# Designing a minibinder for an HPF/RaiA family protein

A methionine on a helix, next to an open strand edge, marks our site on an HPF/RaiA family ribosome-associated protein from Pseudomonadota. All structures and outcomes here are computed predictions, untested by experiment.

The target sequence: MDTRRVEIQFRHLPPSDAIKEAVRRFFNKLNGLPCSVERCSVRLASERAEPLCGGPYFVHVEVELQGQELAIDQASDVDVYVALLNALRDMHEMVRAAGSKRRCAA

The starting 89-residue minibinder: SIIEVLENVIAIALMPRRRNVSVRQRLPGGLSLAVRIRDGRPRLSATLRDPESGAETEVSVEMSIEDLRALLRAVSALVREMRRRRRRQ

This is the structural model for those sequences.
Amino acid sequence: MDTRRVEIQFRHLPPSDAIKEAVRRFFNKLNGLPCSVERCSVRLASERAEPLCGGPYFVHVEVELQGQELAIDQASDVDVYVALLNALRDMHEMVRAAGSKRRCAA
Amino acid sequence: SIIEVLENVIAIALMPRRRNVSVRQRLPGGLSLAVRIRDGRPRLSATLRDPESGAETEVSVEMSIEDLRALLRAVSALVREMRRRRRRQ
Repeated sequence: MDTRRVEIQFRHLPPSDAIKEAVRRFFNKLNGLPCSVERCSVRLASERAEPLCGGPYFVHVEVELQGQELAIDQASDVDVYVALLNALRDMHEMVRAAGSKRRCAA
Repeated sequence: SIIEVLENVIAIALMPRRRNVSVRQRLPGGLSLAVRIRDGRPRLSATLRDPESGAETEVSVEMSIEDLRALLRAVSALVREMRRRRRRQ
């Protein structure tokens, strides 16, 4: 078990086990690709410092892929789970695109 | 390598939508190269960290996708020429 390679931060909103599980499942899916993903970091934040407001929420995803850092800088939605899933889907597409080039460069 | 960064950035910039993304690579000598895409507009930045003082200098320039392709071609040509010179020496 290597949870040190996955970092999840909640800023101005309460932590959620459902979100943590979704991120961990995403990281496992990335590790099934033929490219070497070394680290994944997800930060979720409310727009305001007041966590009682109902969004919008912002999600930032970073992945380290063989010395390069890929990032979804800011995905947003009034529903934090929708923002998260959109960011994760986008990152998966980015990693797959970058990974296909690496097999050619070797 | 810088070539792989540029190839990845171009591939990502050609994806159909949503474009608040970035790719970063640390390079030797305290240099960091990044391309950030915001609202479909790429921006190349280079950050150099002075190892003695720790001070950082950043230079950035907005680039089109065609500018990024031209940069990739130029860097590739330079790397090939440098390899030819090394073999002859």

The binder's first strand pairs with the target strand running from Q68 to Q74, while its first helix lies against the target helix bearing M94. Each variant is built on the best design so far and compared with it. The binder residues discussed are numbered below 40, and the target's above 60.

1. Does the I12->Y/R18->E variant hold onto the target as well as before? Yes, just as well, the prediction says. On the first helix, Y12 keeps isoleucine's packing against target M94 and adds a hydrogen bond to its backbone. Loop position 18 has no lasting contact with either charge. The extra bond brings no net benefit, and the starting design stays.

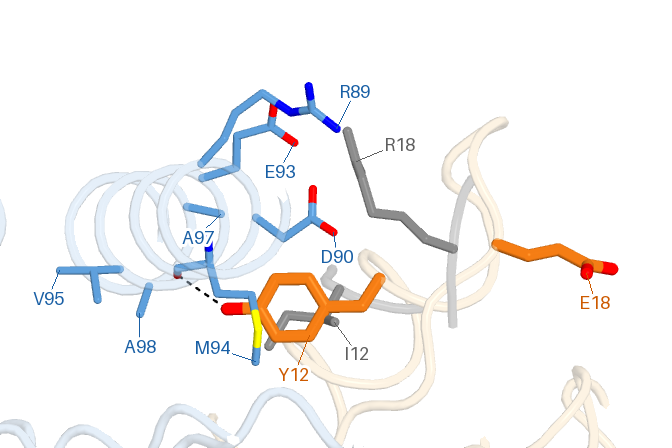
I12->Y/R18->E near target D90, M94 and A98, with old side chains gray, new ones orange and target residues blue. Throughout, dashed lines are the polar contacts of just the one model drawn; the description keeps to bonds found in a majority of the models.

2. Does E7->D/Q25->T tend to improve or spoil binding? It is predicted to do neither. Helix residue E7 rests against target K101, whereas the shorter aspartate only grazes C104. On the strand, Q25 hydrogen-bonds to the G67 backbone and leans on Q68, while threonine merely brushes both. Those original contacts appear dispensable here.

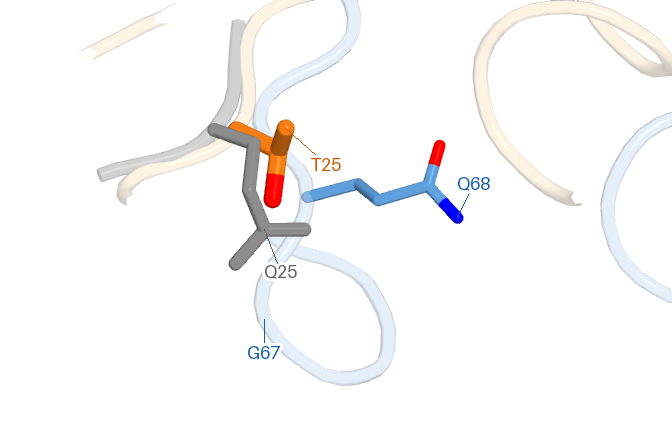
Q25->T beside target G67 and Q68.

3. What's the binding outcome of E7->R? No meaningful shift is expected. Arginine all but loses glutamate's contact with target K101. Placing a positive charge near a lysine might seem costly, but these flexible side chains can probably avoid each other.

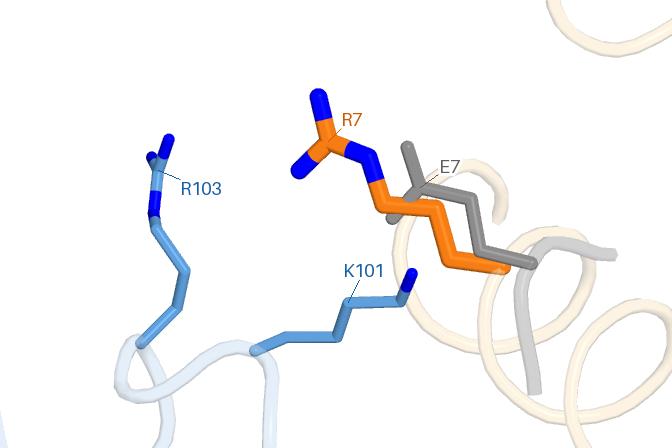
E7->R near target K101 and R103.

4. How does R18->G/Q25->N affect recognition of the target? Predicted recognition suffers, and the binder can no longer be placed reliably. R18 had no stable contact to lose, though glycine could loosen its loop. Asparagine may fall short of Q25's reach to target G67, yet threonine was tolerated there. The cause remains open, and the pair is dropped.

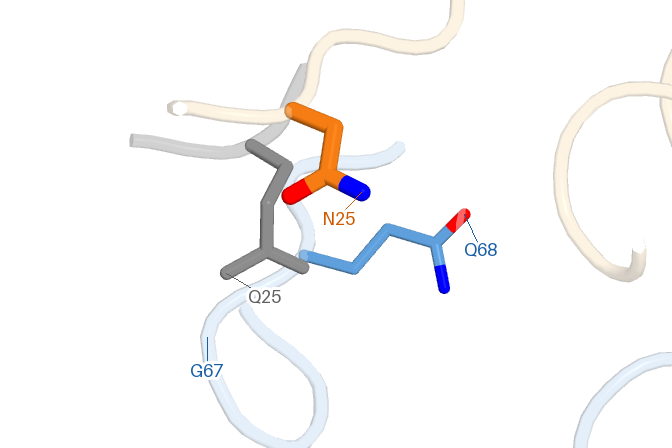
Q25->N beside target G67 and Q68.

5. Does the N8->H variant keep its grip? No, it is predicted to hold on less well, with an uncertain binding position. From the helix, N8 hydrogen-bonds to target Q68 and sits against A98. A larger, stiffer ring may be unable to do both, so asparagine stays.

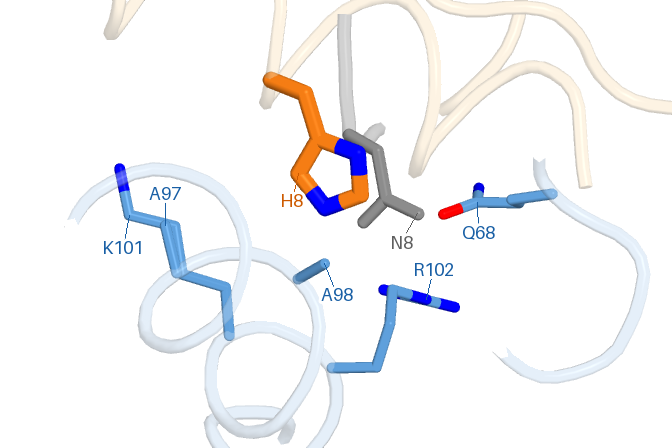
N8->H among target Q68, A98 and K101.

6. Does R38->N help or hurt binding? Neither, by the prediction. This position on the second strand makes no consistent target contact as arginine or asparagine, which probably explains the indifference. The starting design remains the best so far.

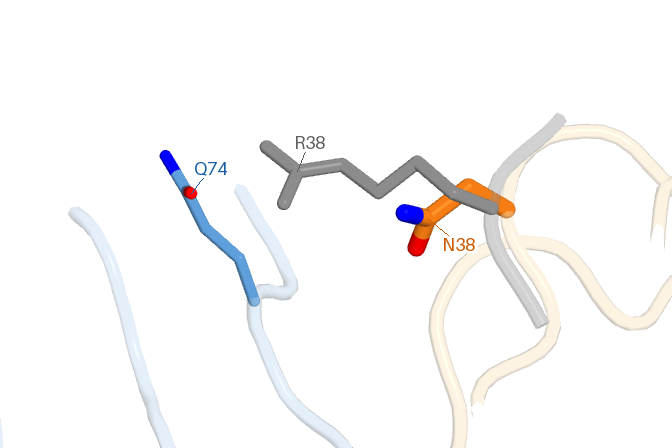
R38->N near target Q74.

7. What does A11->S do for binding? It brings a predicted improvement. Both side chains only skim target K101, so the direct contact doesn't explain it. The surrounding helix contacts do shift: N8 trades A98 for K101, I12 picks up A98, and P16 meets D90, while V5 leaves Q68 and M15 leaves M94. Serine may let the helix settle differently, and it is carried forward.

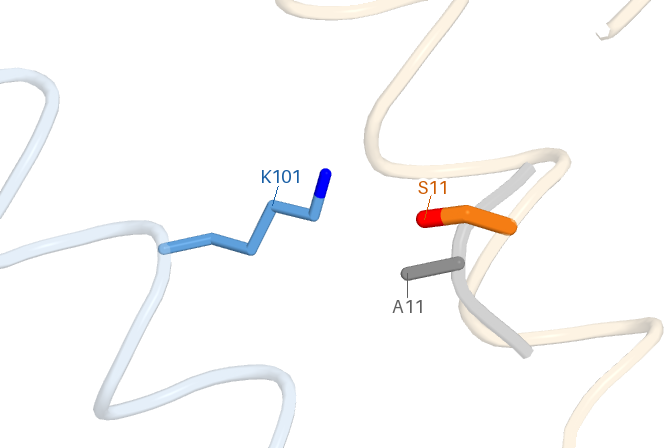
A11->S beside target K101.

8. What is the effect of R26->Q on recognition? It looks essentially the same in the model. On the first strand, R26 forms salt bridges with target E64 and E69. Glutamine gives these up but keeps the backbone hydrogen bond to G67. Exposed charge pairs compete with water, which may be why they count for little. The A11->S design stands.

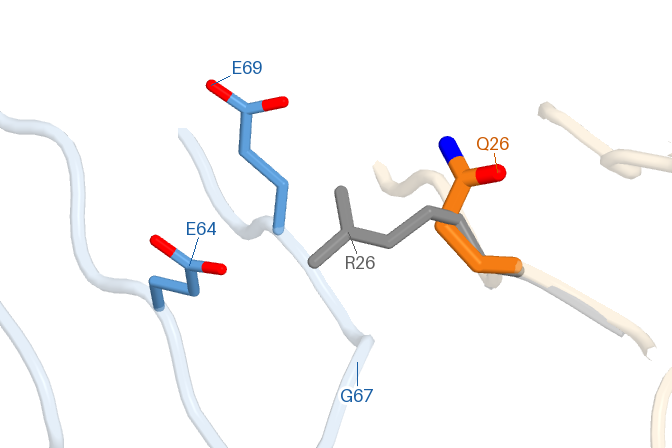
R26->Q near target E64, G67 and E69.

9. Does the P16->I/R26->F variant hold on as well as before? Yes, and the prediction is even better. At the end of the helix, I16 touches target D90 and M94, as proline did. F26 keeps the backbone bond to G67 and replaces the salt bridges with packing against E69, while N20 loses touch with Q74. Freeing the helix from proline or adding the ring could be responsible. Both mutations are kept.

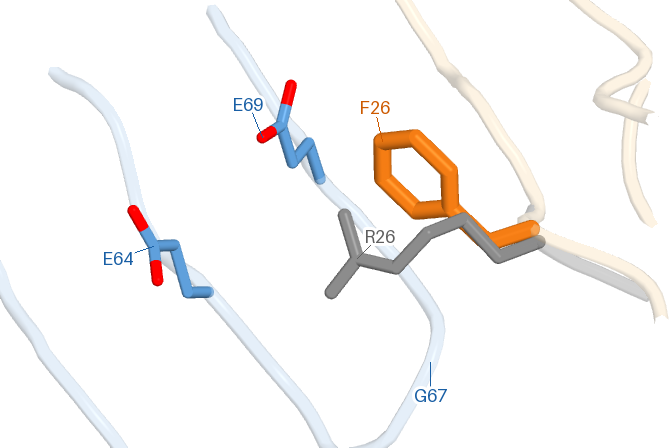
R26->F near target E64, G67 and E69.

10. Does V23->A/F26->K tend to improve or spoil binding? It is predicted to spoil it badly. Strand residue V23 lies against target L70, which alanine hardly reaches. K26 retains the backbone bond to G67 but loses the ring's contact with E69, and Q25 loses its hydrogen bonds to G67 and Q68. New contacts from I12 to L70 and R18 to N86 don't compensate. This stretch of strand may loosen, though neither mutation can be singled out, and both are discarded.

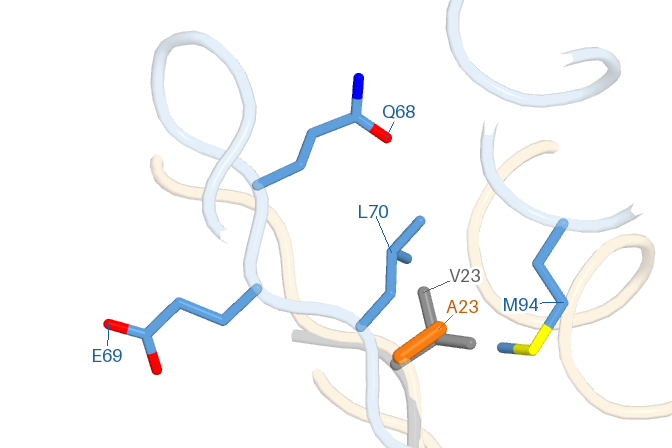
V23->A near target Q68, E69 and L70.

11. What's the binding outcome of I16->F? A computed improvement. Isoleucine contacts target D90 and M94, while phenylalanine lies against E93 and M94. Nearby, V21 gains I72, although I12 leaves M94, M15 leaves E93, and N20 loses some packing with D73. A broad ring plausibly covers the methionine and the nonpolar stem of E93 better. This becomes the best design so far.

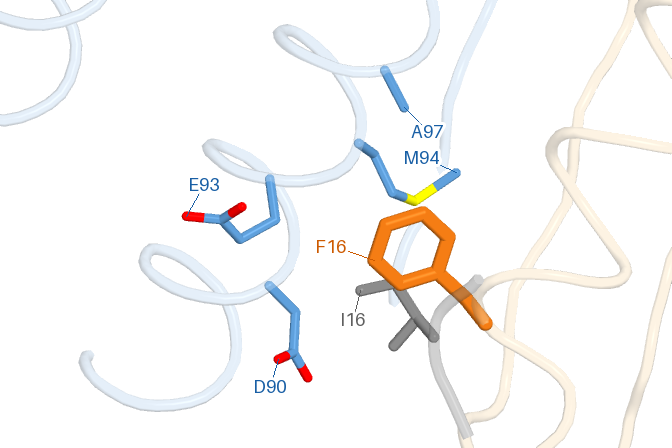
I16->F beside target D90, E93 and M94.

12. How well does the binder recognise the target with S22->F/V23->A? About as well as before, the model suggests. F22 keeps the backbone bond to target A71 and adds packing against it, while A23 largely gives up valine's contacts with Q68 and L70. Q25 loses its hydrogen bonds, but R24 gains a salt bridge to E69 and R19 meets I72. Gains may offset losses, so alanine at 23 isn't always costly. Neither mutation is kept.

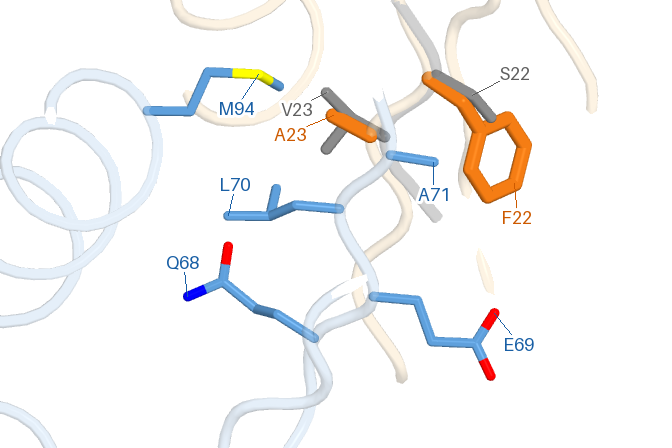
S22->F/V23->A along target Q68, L70 and A71.

13. Does the V21->W variant still hold onto the target as well? No, its predicted hold is much weaker. Both side chains reach from the strand to target I72 and M94, but tryptophan is probably too bulky for the space between them. N8 loses its hydrogen bond to Q68, and R18 displaces R19 as the salt-bridge partner of D90, suggesting a wider disturbance. Valine stays.

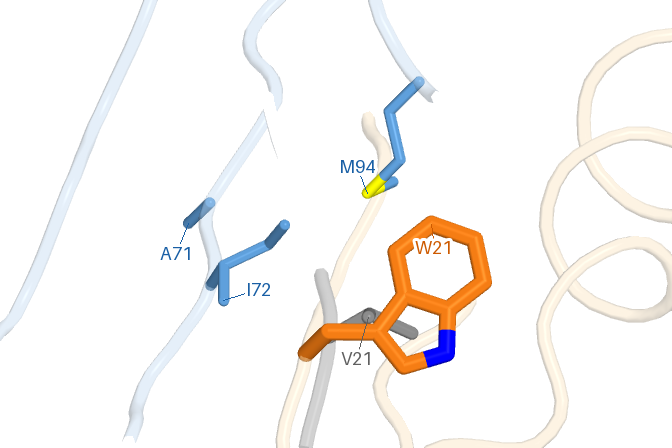
V21->W against target I72 and M94.

14. Does S11->E help or hurt binding? It seems to do neither in the prediction. S11 by now rests against target K101, and glutamate keeps that contact while adding a salt bridge. The attraction may only repay the cost of shedding water, and serine remains.

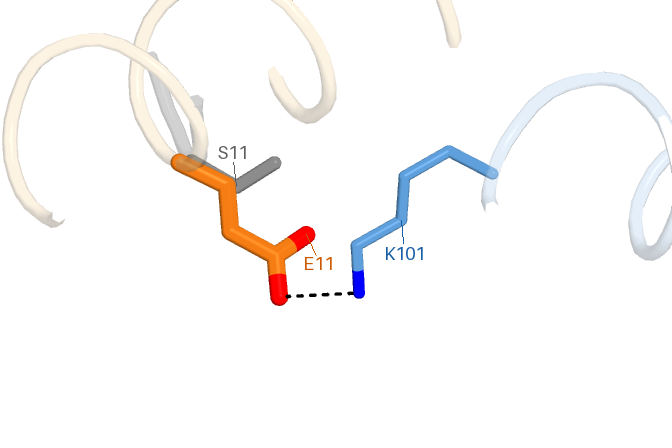
S11->E beside target K101.

15. What comes of S22->A? No real shift in predicted binding. This strand position hydrogen-bonds to target A71 through its backbone, which alanine does equally well. The serine hydroxyl appears unnecessary.

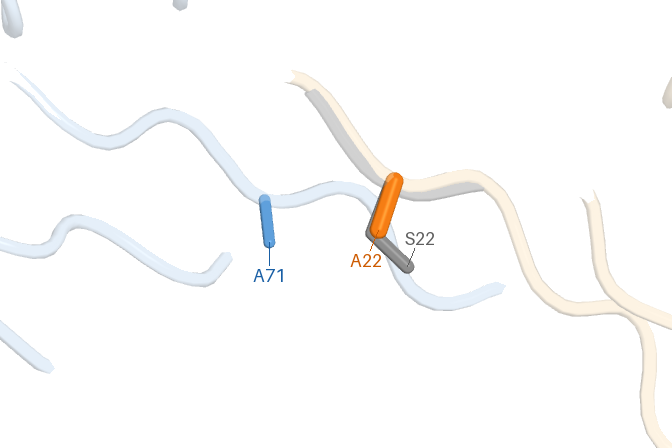
S22->A opposite target A71.

16. How does S22->L affect recognition? The modelled result is essentially unchanged. Leucine preserves the backbone bond to target A71 without adding steady packing of its own. R24 gains a salt bridge to E69, to no clear advantage, and the I16->F design stands.

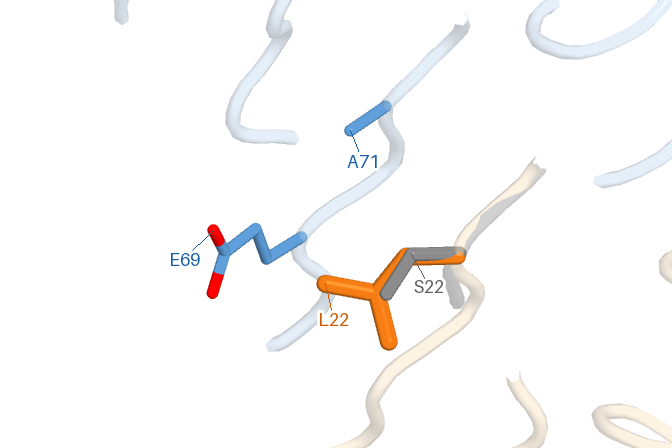
S22->L near target E69 and A71.

17. Does the F26->W variant hold on as well as before? Yes, just as well, as computed. Tryptophan keeps the backbone bond to target G67 and adds a hydrogen bond to E69, against which R24 now also packs. There seems to be room for a larger ring but no reward, so phenylalanine stays.

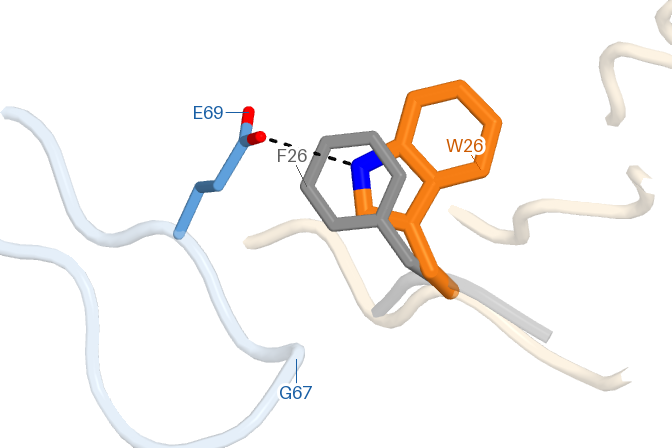
F26->W near target G67 and E69.

18. Does S22->Y/R24->H tend to improve or spoil binding? The prediction is that it spoils it. Both strand residues keep their backbone bonds, to target A71 and E69 respectively, and Y22 adds packing on A71 while N8 gains K101. These contacts don't explain the decline. The tolerance of position 22 casts suspicion on histidine, but neither mutation is tested alone, and both are dropped.

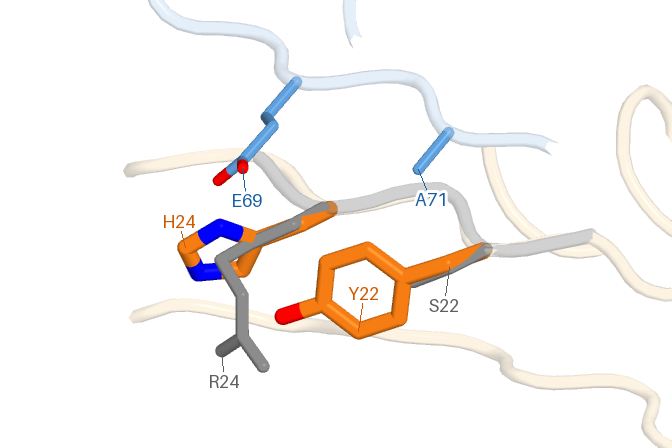
S22->Y/R24->H opposite target E69 and A71.

The best design overall comes from variant 11 and carries A11->S/P16->F/R26->F. It is predicted to bind far better than the starting design, with a confidently modelled interface.

Its sequence: SIIEVLENVISIALMFRRRNVSVRQFLPGGLSLAVRIRDGRPRLSATLRDPESGAETEVSVEMSIEDLRALLRAVSALVREMRRRRRRQ

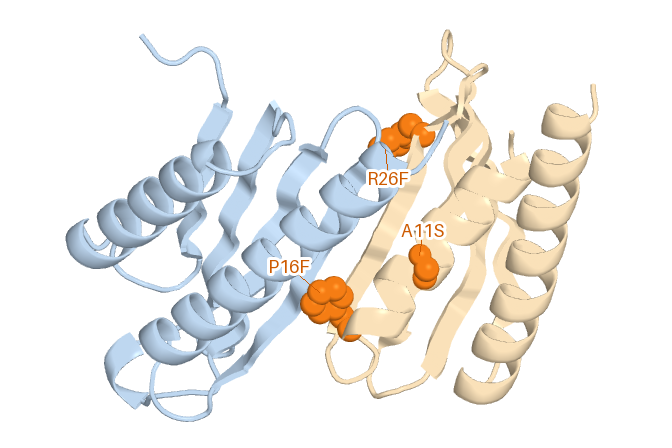
The final complex, with the target pale blue, the binder pale orange and side chains that differ from the start as orange spheres.

So what does this target want? The predictions favor a paired strand, with the backbones of binder N20, S22, R24 and F26 bonding to target D73, A71, E69 and G67. Positions 22 and 26 accept varied side chains. Around target M94, they favor nonpolar groups of the right size: an aromatic ring at binder position 16 and a compact valine at 21. V23 covers target L70, and Q25 bonds to G67, Q68 and R102, though both can be shortened in some combinations.

Along the binder helix, the predictions favor asparagine at 8 for target Q68 and a polar serine or glutamate at 11 beside K101, with I12 and M15 covering A98 and A97. Binder R19 and R38 pair with target D90 and D73, but added salt bridges and hydrogen bonds generally bring no predicted gain. The changes to avoid are tryptophan at 21, histidine at 8, and the pairs R18->G/Q25->N, V23->A/F26->K and S22->Y/R24->H.